Designing a minibinder against bacterial FabZ

A glutamate stands out in this binding site, a charged side chain on a helix amid largely hydrophobic neighbours. It belongs to the target, the 3-hydroxyacyl-[acyl-carrier-protein] dehydratase FabZ, an enzyme of bacterial fatty acid synthesis. All structures and changes in binding described here are computed predictions, not experimental observations.

Target sequence: MSREELDKLSLIQQILPHRPPFLFVDKILELNAGTSIVTERYVSSQEVFFRGHFPGNPVMPGVLIIEALAQTSGLLMGLTLREKKSSVQNSPTGFVLTTIDMKFLIPVTPGSTLRMTSTLKKKFGNLYRFSVTGTVSEKIITKGILSLARAT

Starting binder, 68 residues: GKFFVYIFSEAMIYLFKAMGMNKKEIKKEFKKKLKEFVDFMKKNGISKEFVEEYEKSQLKYLESYLNS

Structure prediction before any mutation:
């Protein structure tokens, strides 16, 4: 899949049902189906989640960084399953976030470009475990492990 | 077909608060979104056991927030 195809918001919206203000991925930078994905989000000063967090010191809430990483991991799974070329499209597949173990190292501020990497590490039945990293200006701002459960 | 990840409950409540909602409004909207997702899962053949345990866990989270 070309870089231009990966950059299209329409591809993200074909896979994820999220829409503003609940969509936290702007574009896909790299995809290794079954293995890893790199995504990006421009964190605008106009984001509603800066209201009250905090006056004079705006910082993106860690809980929303977690959501962005979960959506990124869901994109990896959705695009991987799509590549398996199921000829039957009658049943949507869903994932729900189940566990989180994250370190937050550097605050994300307005105007940052948040780059997110998710790597599928292990599958236990319907449970999928991902190693995730967020970077801004090549500095790691967060890293950890999250798990998605495939709805069955 | 389409794939989805249901929004993380802490993120959903945070966004509702940032949009100016009070606890009464958040309770209503959280339950509405949860019901939509539960109905979606049922219509698409997700097991009764998964749906019931998921809904129970999410409502328990909401109650914890409302009582905080």

The binder's opening loop runs along a target strand at Phe95, and the backbone of binder Phe8 hydrogen bonds to the glutamate, Glu67. The binder's first helix covers target Phe22, Val48, Phe49 and Leu64, while a later loop meets the target's C-terminal end. Each variant is compared with the parent sequence, meaning the best design so far.

1. Mutating binder valine 5 to threonine, phenylalanine 8 to valine and alanine 18 to glutamine is predicted to be damaging. In the parent sequence, Val5 touches target Phe95 and Leu148, Phe8 lies against target Val63, Ile66 and Leu97, and Ala18 meets target Val48. The variant cannot be placed reliably on the target, so a poorer hydrophobic fit is only an inference, and no single mutation can be blamed.

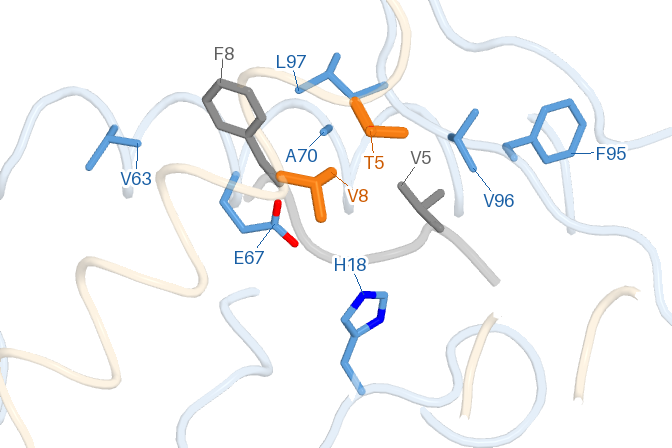
Valine 5 to threonine and phenylalanine 8 to valine, overlaid on the earlier pose, with old side chains gray, new ones orange and target residues such as Val63 and Phe95 blue. The close-ups each come from a single predicted structure, whose polar contacts are dashed; the text follows the consensus of the predictions, so the two can differ.

2. Changing phenylalanine 8 to methionine is predicted to be tolerated, with essentially no change. Methionine gives up target Val63 but retains Ile66, Leu97 and the backbone hydrogen bond to Glu67. A flexible hydrophobic chain apparently substitutes for the ring. The parent sequence stays as it is.

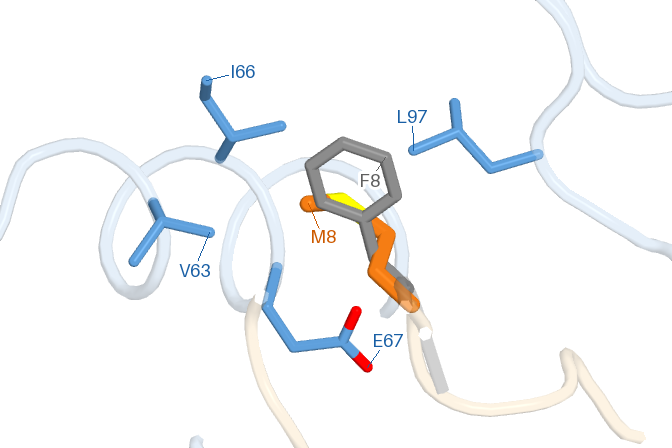
Phenylalanine 8 to methionine, beside target Val63, Ile66, Glu67 and Leu97.

3. Valine 5 to methionine, in the opening loop, is predicted to be strongly advantageous. Valine touches target Phe95 and Leu148 and makes a backbone hydrogen bond to His18. Methionine keeps Leu148, trades the bond for side-chain contact with His18, and leaves Phe95 for Ala70 and Gln71 on the target helix. Binder Phe3 also gains target Gly74 and Phe95. The longer chain probably fills space that valine cannot reach. This variant becomes the parent sequence.

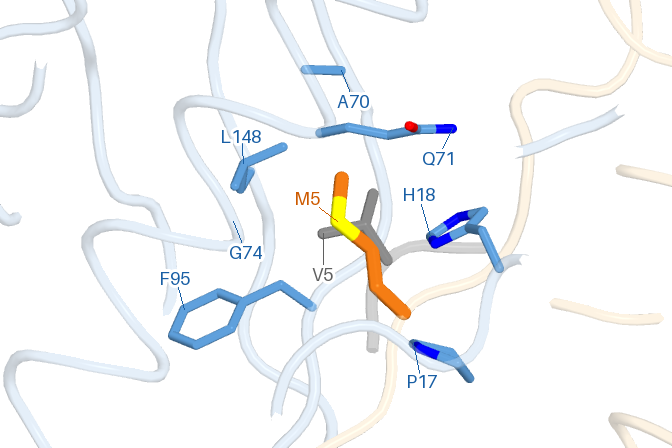
Valine 5 to methionine, among target His18, Ala70, Gln71, Phe95 and Leu148.

4. Replacing methionine 12 with phenylalanine in the first helix is predicted to be severely damaging. Methionine only grazes target Phe22, whereas the ring rests against it. Meanwhile binder Met5 loses target Gln71 and gains Leu16 and Phe95. These contacts do not explain so large a penalty, although the rigid ring may suit the binder's own structure poorly.

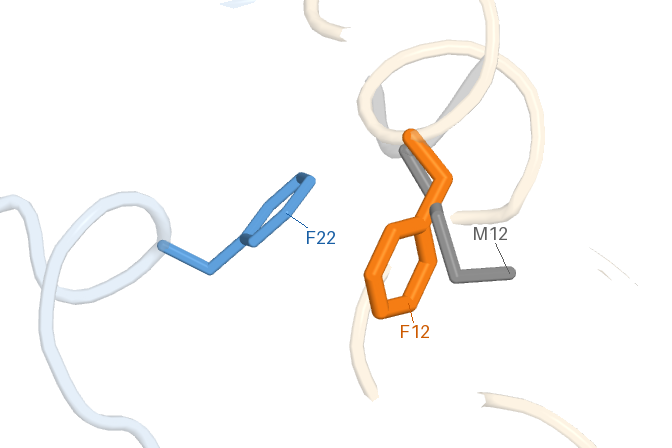
Methionine 12 to phenylalanine, next to target Phe22.

5. Together, phenylalanine 3 to methionine and phenylalanine 8 to glutamate are predicted to be damaging. Met3 preserves the ring's contacts with target Ile15, Gly74, Gly78, Thr93 and Phe95. Glu8 keeps the backbone bond and target Leu97 but loses Val63, Ile66 and Ile100. A negative charge in a hydrophobic patch near target Glu67 is the likelier cause, though it is not tested alone.

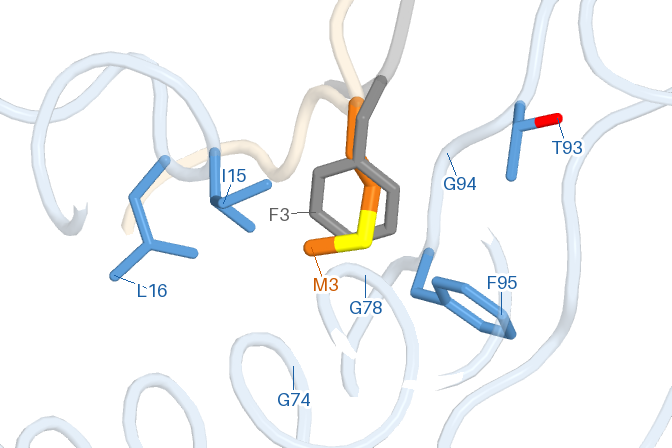
Phenylalanine 3 to methionine, with target Ile15, Gly74, Gly78, Thr93 and Phe95.

6. Alanine 11 to glycine is predicted to be highly damaging. Alanine sits against target Glu67, while glycine merely brushes Val63 and Leu64, and binder Phe8 loses target Val63. The methyl group plausibly both fills a small space and steadies the first helix, which glycine would make more flexible.

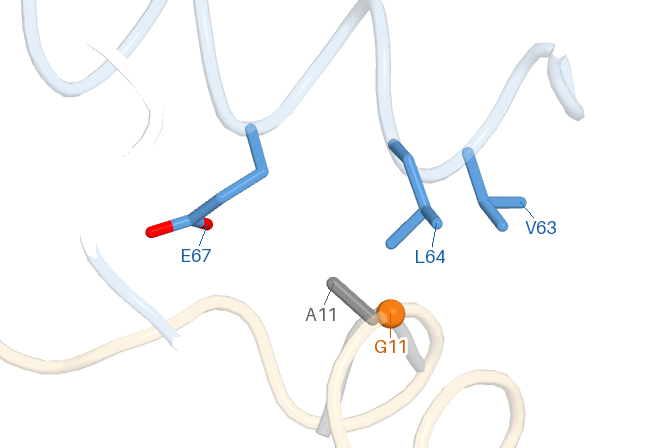
Alanine 11 to glycine, facing target Val63, Leu64 and Glu67.

7. The combination of tyrosine 6 to proline, isoleucine 7 to methionine and methionine 12 to phenylalanine is predicted to be severely damaging. Pro6 settles on target Val96, which tyrosine only skims, Met7 retains target Phe22 and Glu67, and Phe12 meets Phe22. The backbone hydrogen bond from binder Lys2 to target Thr93 disappears. Since Phe12 alone is very costly in variant 4, it could account for this result, leaving the loop mutations unjudged.

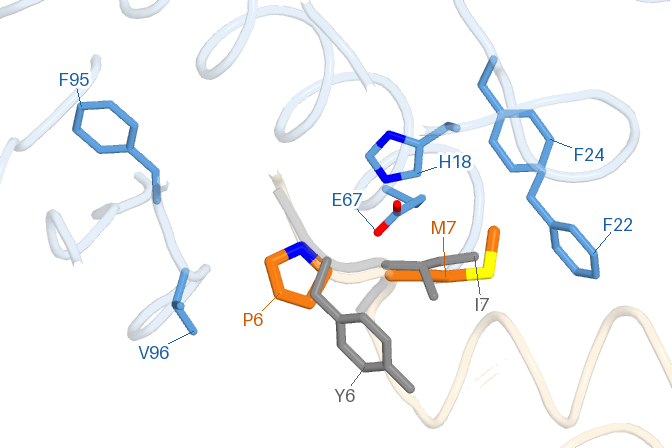
Isoleucine 7 to methionine and tyrosine 6 to proline, near target Phe22, Phe24, Glu67 and Val96.

8. Mutating isoleucine 46 to glutamine, in the loop between the second and third helices, is predicted to be strongly damaging. Both residues touch target Ala151, but binder Lys2 loses its bond to target Thr93, and binder Phe3 loses target Gly74 and Phe95. A nonpolar residue here may help hold the opening loop in place.

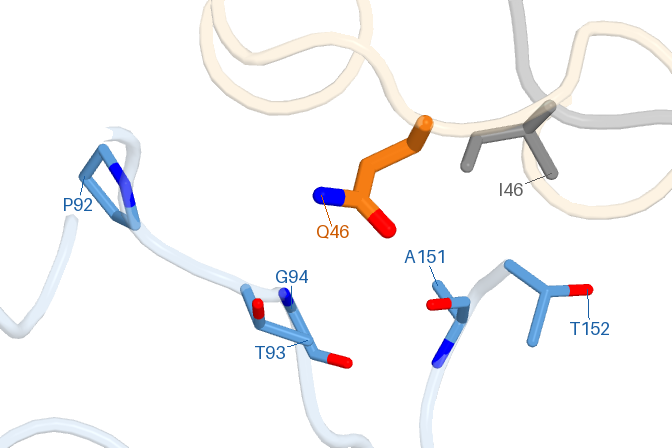
Isoleucine 46 to glutamine, alongside target Thr93, Gly94, Ala151 and Thr152.

9. Tyrosine 14 to histidine, in the first helix, is predicted to be damaging. Tyrosine hydrogen bonds to the backbone of target Phe49 and contacts Phe49, His53, Pro61, Val63 and Leu64. Histidine retains only Pro61, Val63 and Leu64, presumably because it is too short to reach the far side of this pocket.

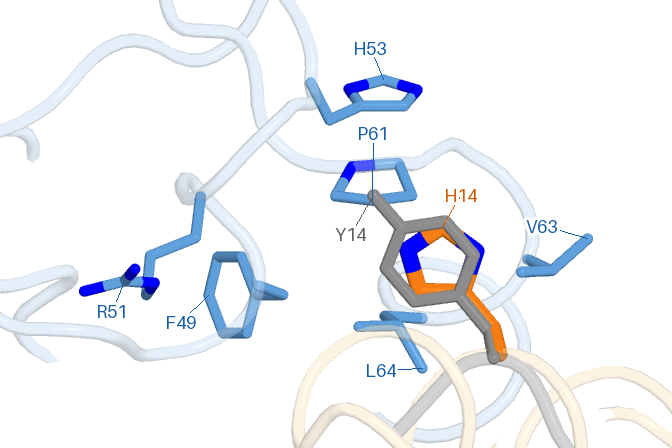
Tyrosine 14 to histidine, among target Phe49, His53, Pro61, Val63 and Leu64.

10. A variant carrying isoleucine 7 to asparagine, asparagine 44 to phenylalanine and isoleucine 46 to histidine is predicted to be highly damaging. Position 7 leaves target Phe22 and Glu67 for Leu97, position 44 stays on target Pro92, and position 46 adds target Gly94 to Ala151. Binder Lys2 again loses its backbone bond. Polar replacements for the isoleucines are plausible causes, but their effects cannot be separated.

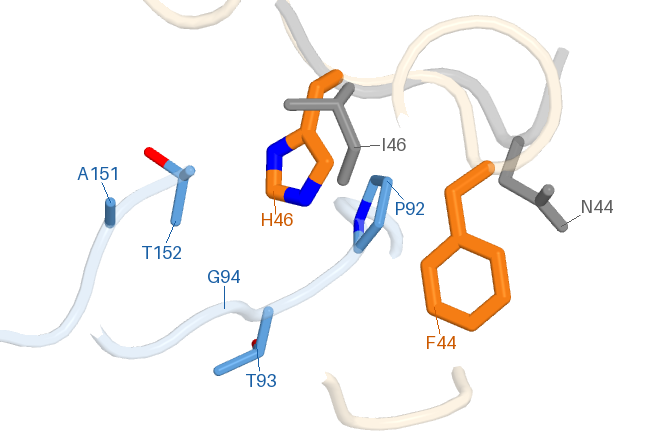
Isoleucine 46 to histidine and asparagine 44 to phenylalanine, with the old binder overlaid on the new pose near target Pro92, Gly94 and Ala151.

11. Changing phenylalanine 3 to serine, phenylalanine 4 to leucine and isoleucine 7 to tyrosine is predicted to be severely damaging. In the parent sequence, Phe3 covers target Gly74 and Gly78, Phe4 pairs its backbone with target Thr93 and Phe95, and Ile7 touches target Phe22. No dependable pose emerges for the variant. Removing the neighbouring rings may loosen the loop, but the new tyrosine could also contribute.

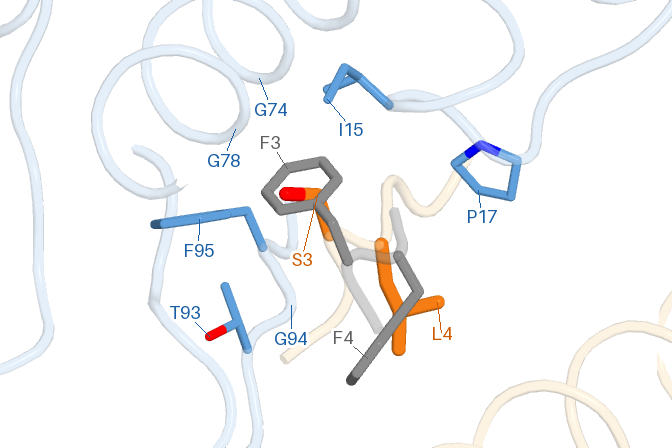
Phenylalanine 4 to leucine and phenylalanine 3 to serine, with target Ile15, Gly74, Gly78, Thr93 and Phe95.

12. Pairing phenylalanine 8 to methionine with isoleucine 46 to valine is predicted to be advantageous. Met8 loses target Ile100 but holds Val63, Ile66, Leu97 and the bond to Glu67. Val46 keeps target Ala151 and adds Thr152, while binder Phe50 gains target Arg150. A smaller nonpolar residue may let this loop sit closer. Met8 is neutral in variant 2, which points toward Val46, but that comparison uses an earlier parent sequence. Both mutations are carried forward.

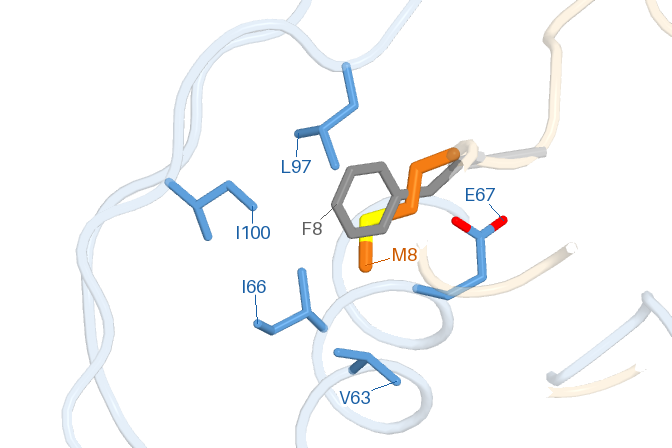
Phenylalanine 8 to methionine, beside target Val63, Ile66, Glu67, Leu97 and Ile100.

13. The combination of tyrosine 6 to proline, isoleucine 7 to methionine and tyrosine 61 to valine is predicted to be advantageous. Pro6 firms up a marginal contact with target Val96, and Met7 reaches target Phe24 as well as Phe22 and Glu67. Binder Met5 gains a backbone hydrogen bond to target His18. Position 61, in the third helix, has no lasting target contact before or after. Proline may stiffen the loop while methionine fills the aromatic patch, though no mutation is isolated. All three enter the parent sequence, strengthening the suspicion that Phe12 spoils variant 7.

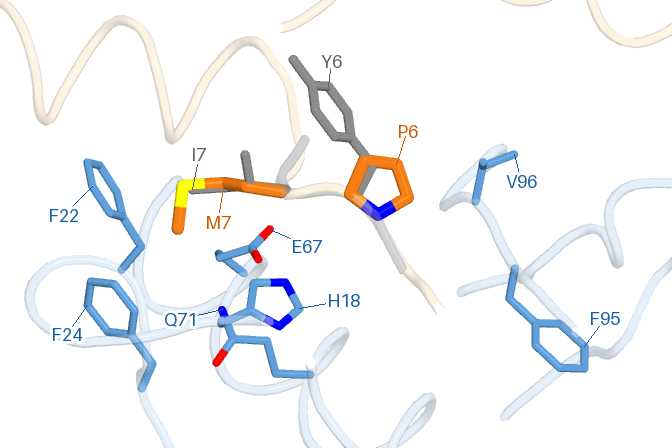
Isoleucine 7 to methionine and tyrosine 6 to proline, near target His18, Phe22, Phe24, Glu67 and Val96.

14. Methionine 12 to phenylalanine, joined by glutamine 58 to asparagine in the third helix, is predicted to be damaging. Neither position engages the target consistently before or after, and binder Phe3 simply exchanges target Met77 for Thr93. The contacts offer little explanation, but Phe12 again accompanies a loss.

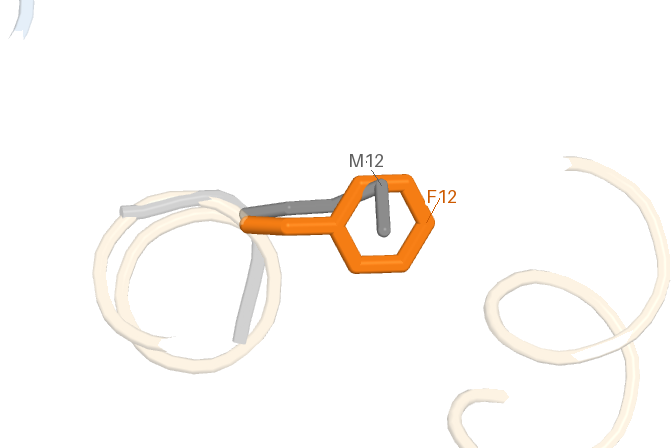
Methionine 12 to phenylalanine, with no target residue near enough to draw.

15. Mutating glutamate 10 to tryptophan in the first helix is predicted to be damaging. Either side chain only skims target Val63, and binder Met19 loses target Val48. The large ring gains no contact and may disturb how the helix sits.

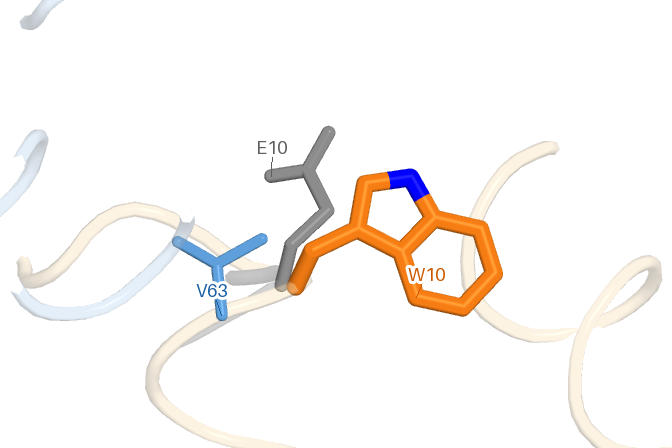
Glutamate 10 to tryptophan, next to target Val63.

16. Together, methionine 7 to histidine and phenylalanine 50 to glutamate are predicted to be strongly damaging. His7 keeps target Phe22 and gains His18 but gives up Phe24 and Glu67. In the third helix, Glu50 loses the ring's contacts with target Arg150 and Ala151, and binder Val46 and Ser47 release target Thr152. Added polarity probably weakens both regions, in unknown proportions.

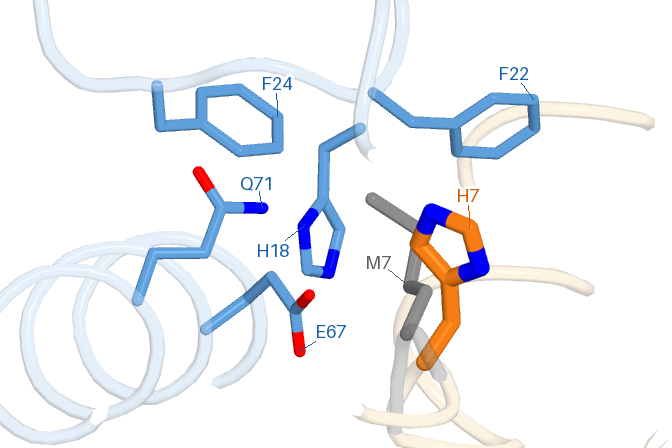
Methionine 7 to histidine, among target His18, Phe22, Phe24, Glu67 and Gln71.

The best design is variant 13, which is predicted to bind far better than the start. It carries the new residues Met5, Pro6, Met7, Met8, Val46 and Val61.

Final binder: GKFFMPMMSEAMIYLFKAMGMNKKEIKKEFKKKLKEFVDFMKKNGVSKEFVEEYEKSQLKVLESYLNS

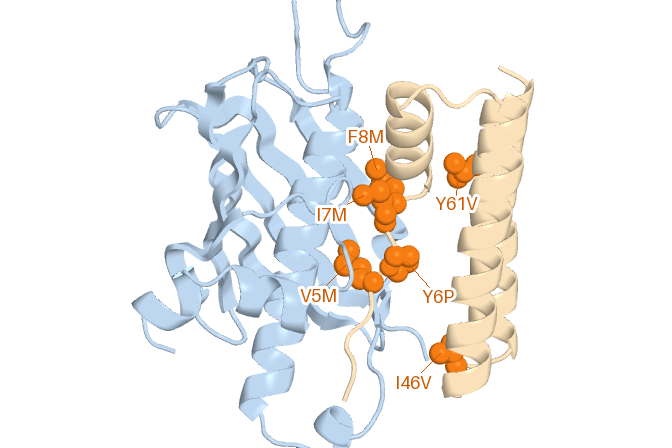
The final complex, with the target pale blue, the binder pale orange and side chains that differ from the start as orange spheres.

Against FabZ, the predictions favor a hydrophobic opening loop whose backbone hydrogen bonds to target His18, Glu67, Thr93 and Phe95. The clearest gain is a long, flexible methionine at binder position 5. Around it, the favored loop has phenylalanines at 3 and 4, a nonpolar chain at 7, and phenylalanine or methionine at 8. Proline at 6 is supported only in combination.

In the binder's first helix, the predictions favor a small alanine at 11 and a tyrosine at 14 that reaches the target backbone. Near the target's C-terminal end, they favor a branched nonpolar residue at binder position 46 and retaining the ring at 50. They argue against glycine at 11, histidine at 14, bulky rings at the marginal positions 10 and 12, and polar residues at 46. Polar or charged residues at 3, 5, 7, 8 and 50 also appear unfavorable, although that evidence comes from combined mutations.